# Mutating a nanobody against an integron gene cassette protein

The target is an integron gene cassette protein from Hyphomicrobiales.

Target sequence: MTNDIQTIDRKIAAFAVETFLKAGFLLGVNDGDTTTITRSRDAVAILSAMFTTDQDRLLVYRHCDNKYFGWVLFIYGNTGWDVINDYTGNIEGVMVAVGAYAQEFEPAAREC

Starting nanobody, numbered sequentially along the chain: EVQLVESGGGLVQAGGSLRLSCVASGISLEDNVNAWYRQPPGNERDWVATIIFETTDYADSVKGRFTVSRDNAKNTLYLQMNSLEPEDTATYYCWDWLYDIWGQGTLVTVSS

Predicted starting complex, target first:
């Protein structure tokens, strides 16, 4: 079973998408140039819009009023487990869980 | 060799049930996004159901009748189809998002 760098960053991004949707948020995707999806709960559509450039900004909206709430920036093409570059402070509750998942992919010598 | 192999299709009377299986080789379905699609005769491939980590979602036309699940130990994706109707007649395909691969399909025919 292989966890290459591209697979790792995709798994972390997919976990983030699931975690935000389970928390009741809607999501959008900006690829560094174009916003291709807004206010979606369709996980496959969201993920299919991702990974077309070297970065994605996952846009987070509140489902109750559809208002833009925050974002997380993914940067691809490094070690995979460090794909989370930055995010707004108001989504930290979700991002703690996403960050913990990402840490599971750090080199094997790592201890908890 | 990386592949997905569907099985479990066949001829069934309206109101009946079938369980489709999709066995993955060379890749893991764990921490992944998988889906079932179907292509009715002479029509486009339609989305049926998606499983992302632990979260499931369904097309409106199958909600309450179909259940998608995944057994990570057997590396197998399932689709339980109940209360089948003639409009469910199609070739059913499993799809893996992480590697963007499809199975060969399994034909389901629902007679009146």
């Amino acid at each position: 079973m292989t966890n290459d760098i591209q697979t790792i960053d995709r798994k972390i991004a997919a976990f983030a998408v699931e975690t935000f949707l389970k928390a009741g948020f809607l999501l959008g995707v900006n690829d560094g140039d174009t916003t291709t999806i807004t206010r979606s709960r369709d996980a496959v559509a969201i993920l299919s819009a991702m990974f077309t450039t070297d970065q994605d900004r996952l846009l987070v909206y509140r489902h109750c009023d559809n208002k833009y709430f925050g974002w997380v920036l993914f940067i691809y093409g490094n070690t995979g487990w460090d794909v989370i570059n930055d995010y707004t402070g108001n989504i930290e509750g979700v991002m703690v869980a996403v960050g913990a998942y990402a840490q599971e992919f750090e080199p094997a010598a790592r201890e908890c | 060799e990386v592949q997905l192999v569907e099985s479990g299709g066949g001829l069934v009377q309206a109101g009946g049930s079938l369980r489709l299986s999709c066995v993955a080789s060379g890749i893991s379905l764990e921490d992944n996004v998988n889906a079932w699609y179907r292509q009715p005769p002479g029509n486009e491939r339609d989305w049926v159901a998606t499983i992302i980590f632990e979260t499931t979602d369904y097309a409106d036309s199958v909600k309450g009748r179909f259940t998608v699940s995944r057994d990570n130990a057997k590396n197998t994706l399932y689709l339980q189809m109940n209360s089948l109707e003639p409009e469910d007649t199609a070739t059913y395909y499993c799809w893996d998002w992480l590697y963007d691969i499809w199975g060969q399909g399994t034909l389901v025919t629902v007679s009146s």

All structures and outcomes described here come from computation, and none has been measured experimentally.

## Round 1

With F53T and Y99E, predicted affinity drops sharply, and the starting design remains the parent sequence. The binder's Phe53, in CDR2, rests against target Ala14, Phe15, Glu18 and Tyr101, while its Tyr99, in CDR3, only grazes target Thr2 and Thr7. The variant cannot be placed reliably. Threonine is probably too small to replace the ring, although the new glutamate may contribute.

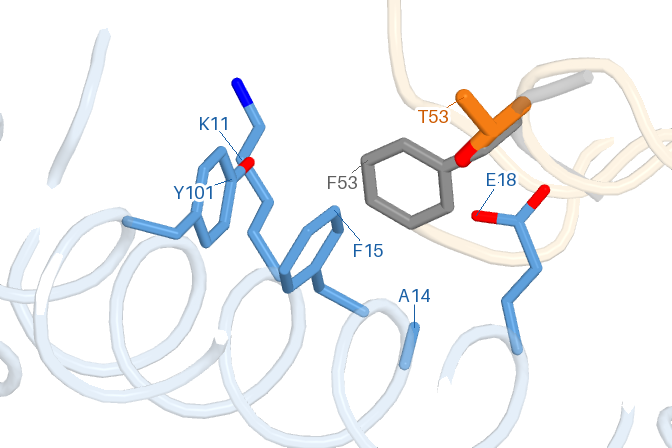
F53T on the parent's pose near target Ala14, Phe15, Glu18 and Tyr101, with the old side chain gray, the new one orange and target residues blue. The close-ups each come from a single predicted structure, whose polar contacts are dashed; only those that persist from model to model count as bonds in the text.

## Round 2

The F53Y and E54H variant is predicted to bind much more weakly. In the parent, the backbone of binder Glu54 hydrogen-bonds to target Glu18, right beside the Phe53 site. Tyrosine adds a hydroxyl that this largely nonpolar patch may not accommodate, and histidine could disturb the loop. Without a dependable pose, the cause stays open.

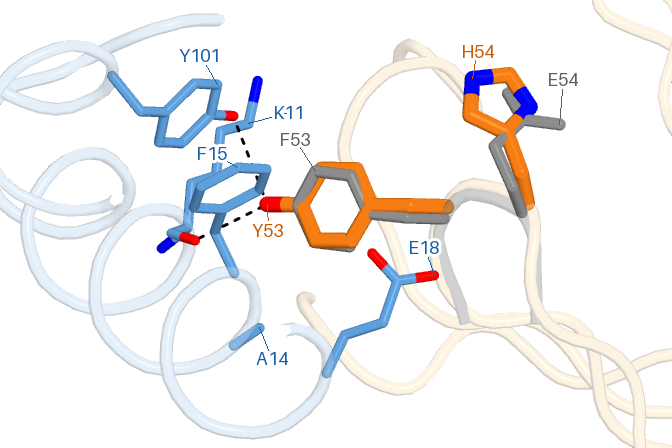
F53Y and E54H beside target Lys11, Ala14, Phe15, Glu18 and Tyr101.

## Round 3

T50S and T55D bring a large decrease in predicted affinity, with no convincing pose. In the parent's CDR2, Thr50 touches target Val44, and Thr55 hydrogen-bonds to target Glu18 through both backbone and side chain. Aspartate would confront that carboxylate with another negative charge, while serine gives up a methyl group near the valine.

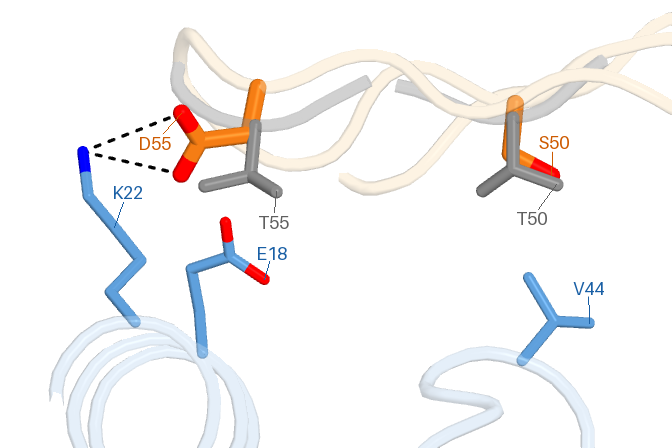
T50S and T55D with target Glu18, Lys22 and Val44.

## Round 4

Combining S28R with I52Q makes predicted binding far weaker and leaves the complex uncertain. Binder Ser28, in CDR1, has no lasting contact to lose, but Ile52 sits against target Glu18 and Ala43. I suspect the polar glutamine is a poor substitute for a hydrocarbon there, though the arginine's effect is not separated.

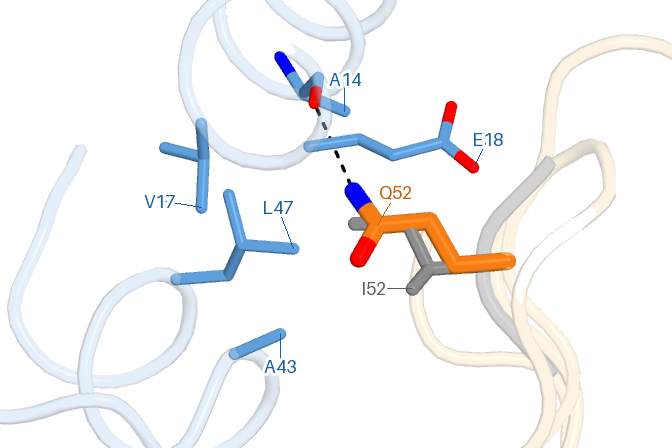
I52Q among target Ala14, Val17, Glu18, Ala43 and Leu47.

## Round 5

For D31N with Y99W, predicted affinity falls steeply. Binder Asp31, in CDR1, lies against target Lys11 and Tyr101 and hydrogen-bonds to the tyrosine. Asparagine keeps the shape but loses a charge that plausibly complements the lysine, and tryptophan adds bulk at the rim. No reliable pose emerges to distinguish these effects.

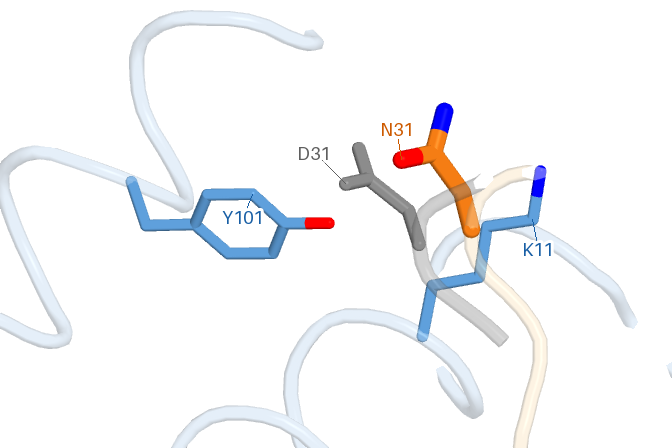
D31N next to target Lys11 and Tyr101.

## Round 6

I52F and Y99D give a design predicted to bind more weakly. The binder's new Phe52 keeps target Glu18 and Ala43 and also reaches Ala14, Val17 and Leu47, but neighboring Phe53 loses target Tyr101. Binder Asp99 just brushes target Thr2. The larger ring may gain its contacts by displacing its neighbor, so touching more surface need not help.

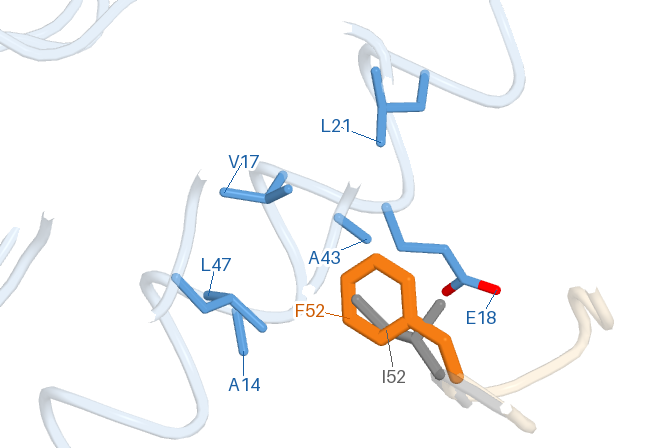
I52F surrounded by target Ala14, Val17, Glu18, Leu21, Ala43 and Leu47.

## Round 7

With E30G and W95R, predicted affinity is essentially unchanged, and the parent sequence stays. Binder Gly30 gives up a marginal contact with target Lys11. In CDR3, Arg95 touches target Val44, as the tryptophan did, and adds a hydrogen bond to target Ser48.

The pose also shifts. Binder Val33 and Ala35 meet target Val44, and Val33 reaches target Leu47, but binder Asp31 loses target Tyr101 and binder Ile52 loses target Ala43. Gains and losses seem to cancel.

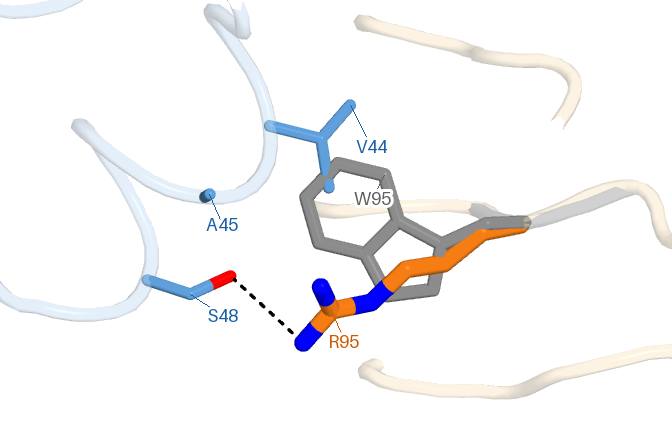
W95R near target Val44, Ala45 and Ser48, with the old binder laid onto the new pose.

## Round 8

F53P paired with Y99N is predicted to bind far more weakly, and its placement is unresolved. Proline removes the binder's aromatic ring from the patch between target Phe15 and Tyr101 and constrains the CDR2 backbone. That looks costlier than changing the peripheral Tyr99, although the mutations arrive together.

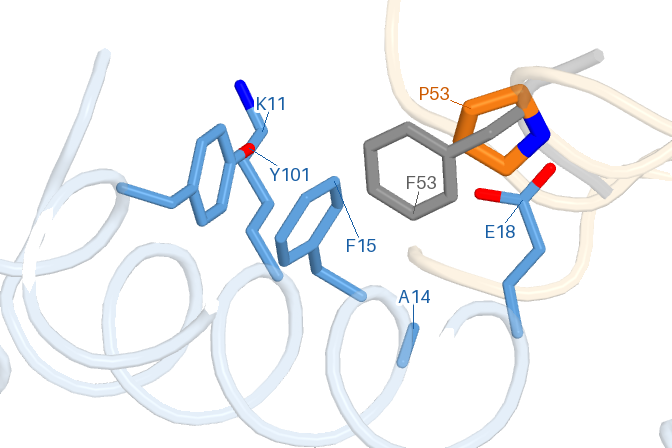
F53P on the parent's pose, facing target Lys11, Ala14, Phe15, Glu18 and Tyr101.

## Round 9

Introducing T55V and L98V decreases predicted affinity greatly. Valine resembles binder Thr55 in shape but has no hydroxyl to offer target Glu18. In CDR3, shortening Leu98 may pull it away from target Thr7 and Arg10. Both are plausible losses, but the variant has no trustworthy pose in which to check them.

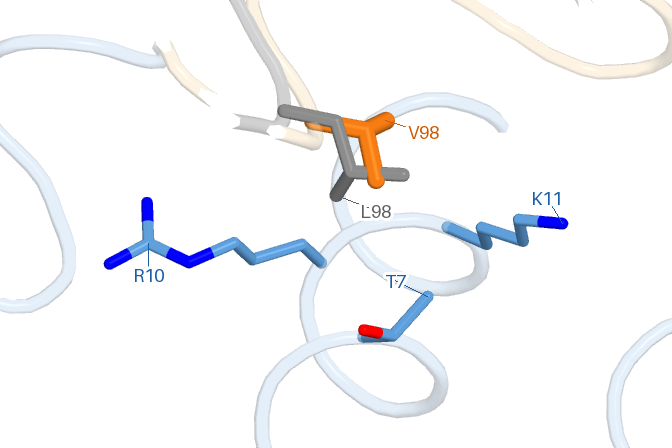
L98V opposite target Thr7, Arg10 and Lys11.

## Round 10

The W97Y and L98P design is predicted to bind more weakly, again without a settled pose. Binder Trp97 spans target Arg10, Ala14, Leu47 and Phe51, a surface that tyrosine would probably cover less fully. Next door, proline replaces the leucine lying on target Thr7 and Arg10 and may bend CDR3.

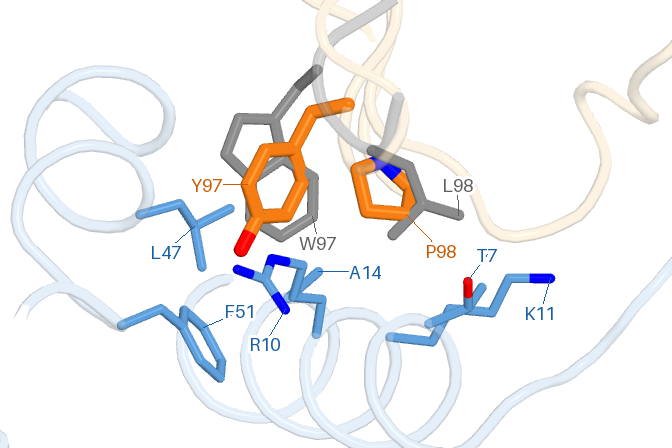
W97Y and L98P with target Thr7, Arg10, Lys11, Ala14, Leu47 and Phe51.

## Round 11

I52R and E54K produce a steep decrease in predicted affinity. Positive charges might seem attractive near target Glu18, but binder Ile52 also contacts target Ala43, in nonpolar surroundings ill suited to arginine. Lysine at binder position 54 could be repelled by target Lys22. These remain inferences, since the variant's position is poorly defined.

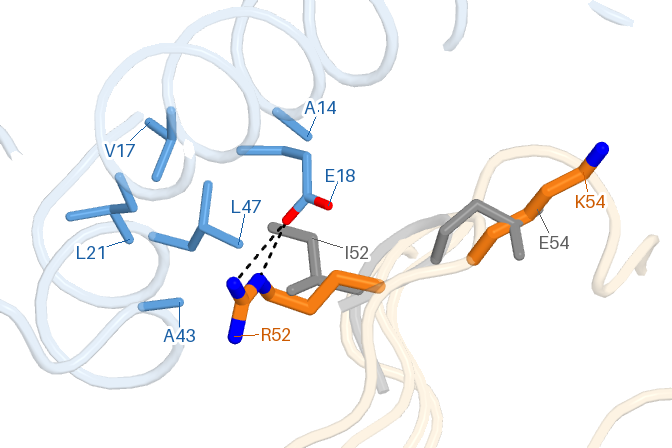
I52R and E54K near target Ala14, Glu18, Ala43 and Leu47.

## Round 12

With I52L and E54S, predicted affinity increases, and this design becomes the parent sequence. Binder Leu52 preserves the contacts with target Glu18 and Ala43. Binder Ser54 keeps the backbone hydrogen bond to Glu18 and adds side-chain bonds to target Glu18 and Lys22. Nearby, the binder's Phe53 backbone now bonds to Glu18, and its Thr55 meets Lys22.

Removing a negative charge beside Glu18 may let CDR2 settle closer, but the leucine could equally be helping.

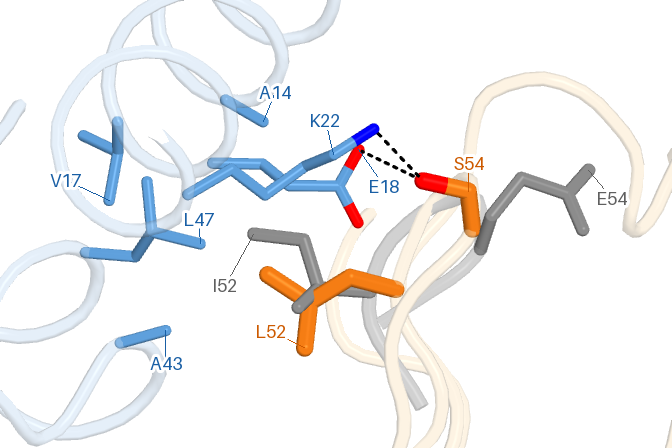
I52L and E54S with target Ala14, Val17, Glu18, Lys22, Ala43 and Leu47.

## Round 13

Against the new parent, L52H with W97M is predicted to bind much more weakly. Histidine puts a polar ring where binder Leu52 meets target Ala43, and flexible methionine lacks the broad face that binder Trp97 presents to target Leu47 and Phe51. Either could explain why no clear binding mode survives.

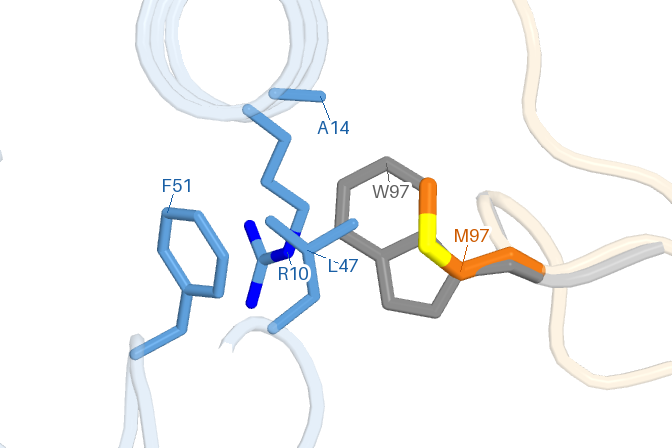
W97M on the parent's pose beside target Arg10, Ala14, Leu47 and Phe51.

## Round 14

D31E and L52T lower predicted affinity sharply and leave the pose in doubt. Glutamate retains the charge of binder Asp31, but its extra length may spoil the hydrogen bond to target Tyr101. Threonine is shorter and more polar than leucine, and presumably fills the space by target Glu18 and Ala43 less well.

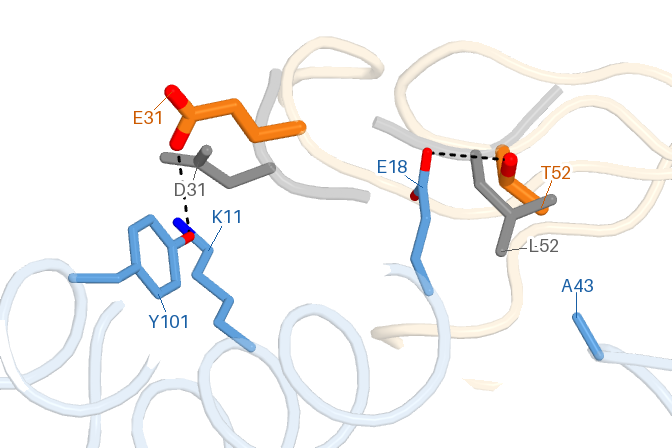
D31E and L52T alongside target Lys11, Glu18, Ala43 and Tyr101.

## Round 15

A design carrying D31L and Y99A is predicted to bind far more weakly, with no dependable placement. Leucine at binder position 31 can neither hydrogen-bond to target Tyr101 nor complement target Lys11. Alanine removes only glancing contacts with target Asn3 and Thr7, so I lean toward the lost aspartate as the explanation.

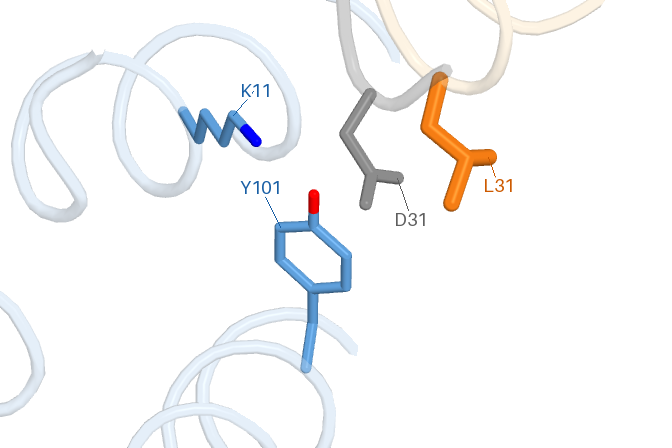
D31L facing target Lys11 and Tyr101.

## Round 16

With I27N and F53N, the decrease in predicted affinity is large. Binder position 27 makes no persistent contact before or after. Binder Asn53 touches and hydrogen-bonds to target Glu18 but abandons Ala14, Phe15 and Tyr101.

The rest of CDR2 adjusts: Leu52 trades target Ala43 for Ala14, Ser54 loses its side-chain bond to Glu18, and Thr55 leaves target Lys22. A polar contact apparently cannot replace the ring, though I27N might also unsettle CDR1.

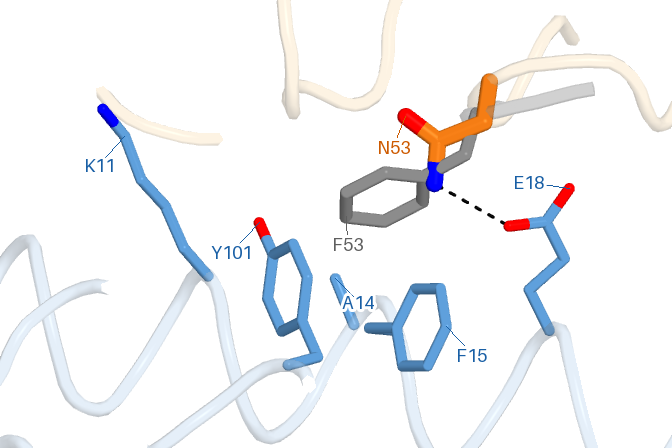
F53N among target Lys11, Ala14, Phe15, Glu18 and Tyr101.

## Round 17

G26A together with L52R is predicted to bind much more weakly, and the complex is ill defined. Binder Gly26 has no regular target contact, although alanine could restrict CDR1. Arginine again replaces the hydrocarbon beside target Ala43, this time with Ser54 present, which strengthens the suspicion that binder position 52 disfavors charge.

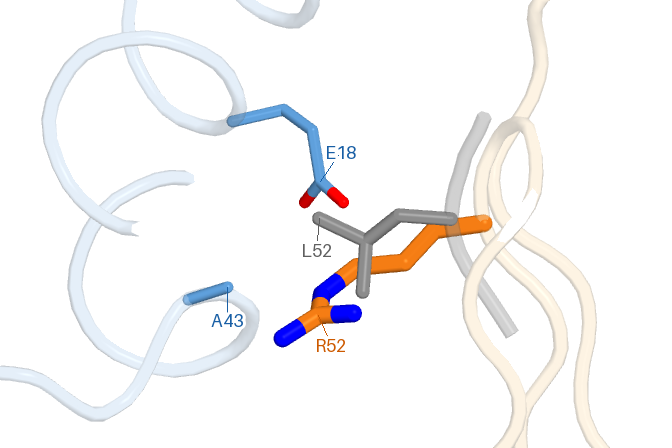
L52R beside target Glu18 and Ala43.

## Round 18

The E30K and D100N variant is predicted to bind more tightly and becomes the parent sequence. Binder Lys30 only skims target Lys11, and position 100 in CDR3 stays clear of the target before and after. The contacts do not explain the gain. Both mutations make the binder more positive, so longer-range electrostatics or loop conformation may be involved.

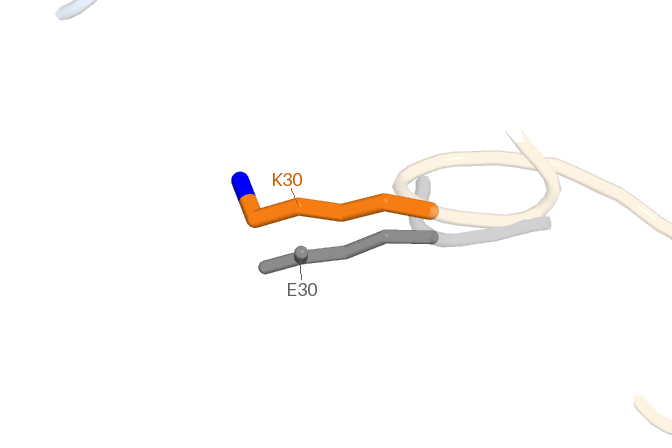
E30K, with no target residue close enough to be drawn.

## Round 19

G26N and L52K decrease predicted affinity markedly, so the parent is kept. In that parent, binder Gly26 lightly touches target Thr2, and Leu52 still rests against target Glu18 and Ala43. The variant has no credible pose. Lysine probably shares arginine's difficulty in this nonpolar niche, though losing the glycine may also matter.

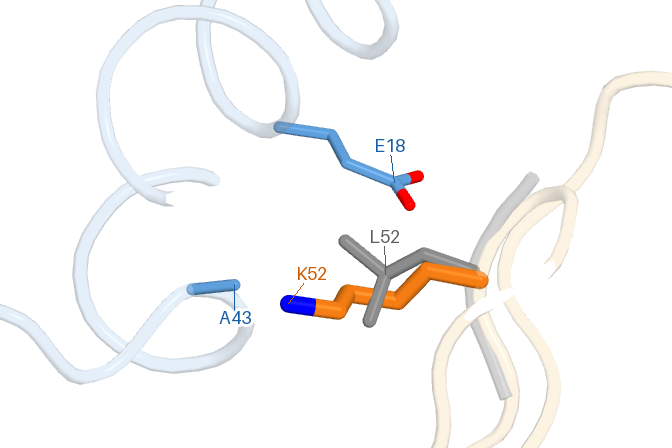
L52K next to target Glu18 and Ala43.

## What the predictions favor

The best design comes from round 18 and carries E30K, I52L, E54S and D100N. It is predicted to bind far more tightly than the starting nanobody, with moderate confidence in the modelled interface.

Final sequence: EVQLVESGGGLVQAGGSLRLSCVASGISLKDNVNAWYRQPPGNERDWVATILFSTTDYADSVKGRFTVSRDNAKNTLYLQMNSLEPEDTATYYCWDWLYNIWGQGTLVTVSS

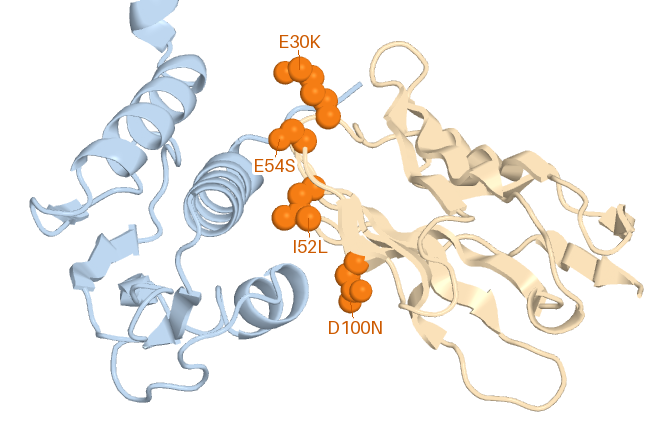
The final complex, with the target pale blue, the binder pale orange and side chains that differ from the start as orange spheres.

Because every round changes a pair of residues, preferences at single positions are inferred. The predictions favor a CDR2 built around target Glu18. Binder position 52 suits a medium-sized aliphatic residue, leucine or isoleucine, against target Ala43, and position 53 suits phenylalanine against target Ala14, Phe15 and Tyr101. Small hydroxyl side chains fit binder positions 54 and 55: in the final model, Ser54 hydrogen-bonds to target Lys22, Thr55 to Glu18, and the backbone of residues 53 to 55 also engages Glu18.

In CDR1, the models favor Asp31 beside target Lys11 and Tyr101. In CDR3, they favor the broad ring of Trp97 over target Arg10, Ala14, Leu47 and Phe51, with Leu98 along target Thr7, Arg10 and Lys11. Binder Trp95 covers target Val44 but appears replaceable by arginine, while Tyr99 lies at the edge on target Thr7. Removing the acidic side chains at binder positions 30 and 100 accompanies a predicted gain.

The changes to avoid, on these predictions, are polar, charged or aromatic residues at binder position 52, replacement of Phe53 or Asp31, loss of the Thr55 hydroxyl, and smaller side chains at positions 97 and 98.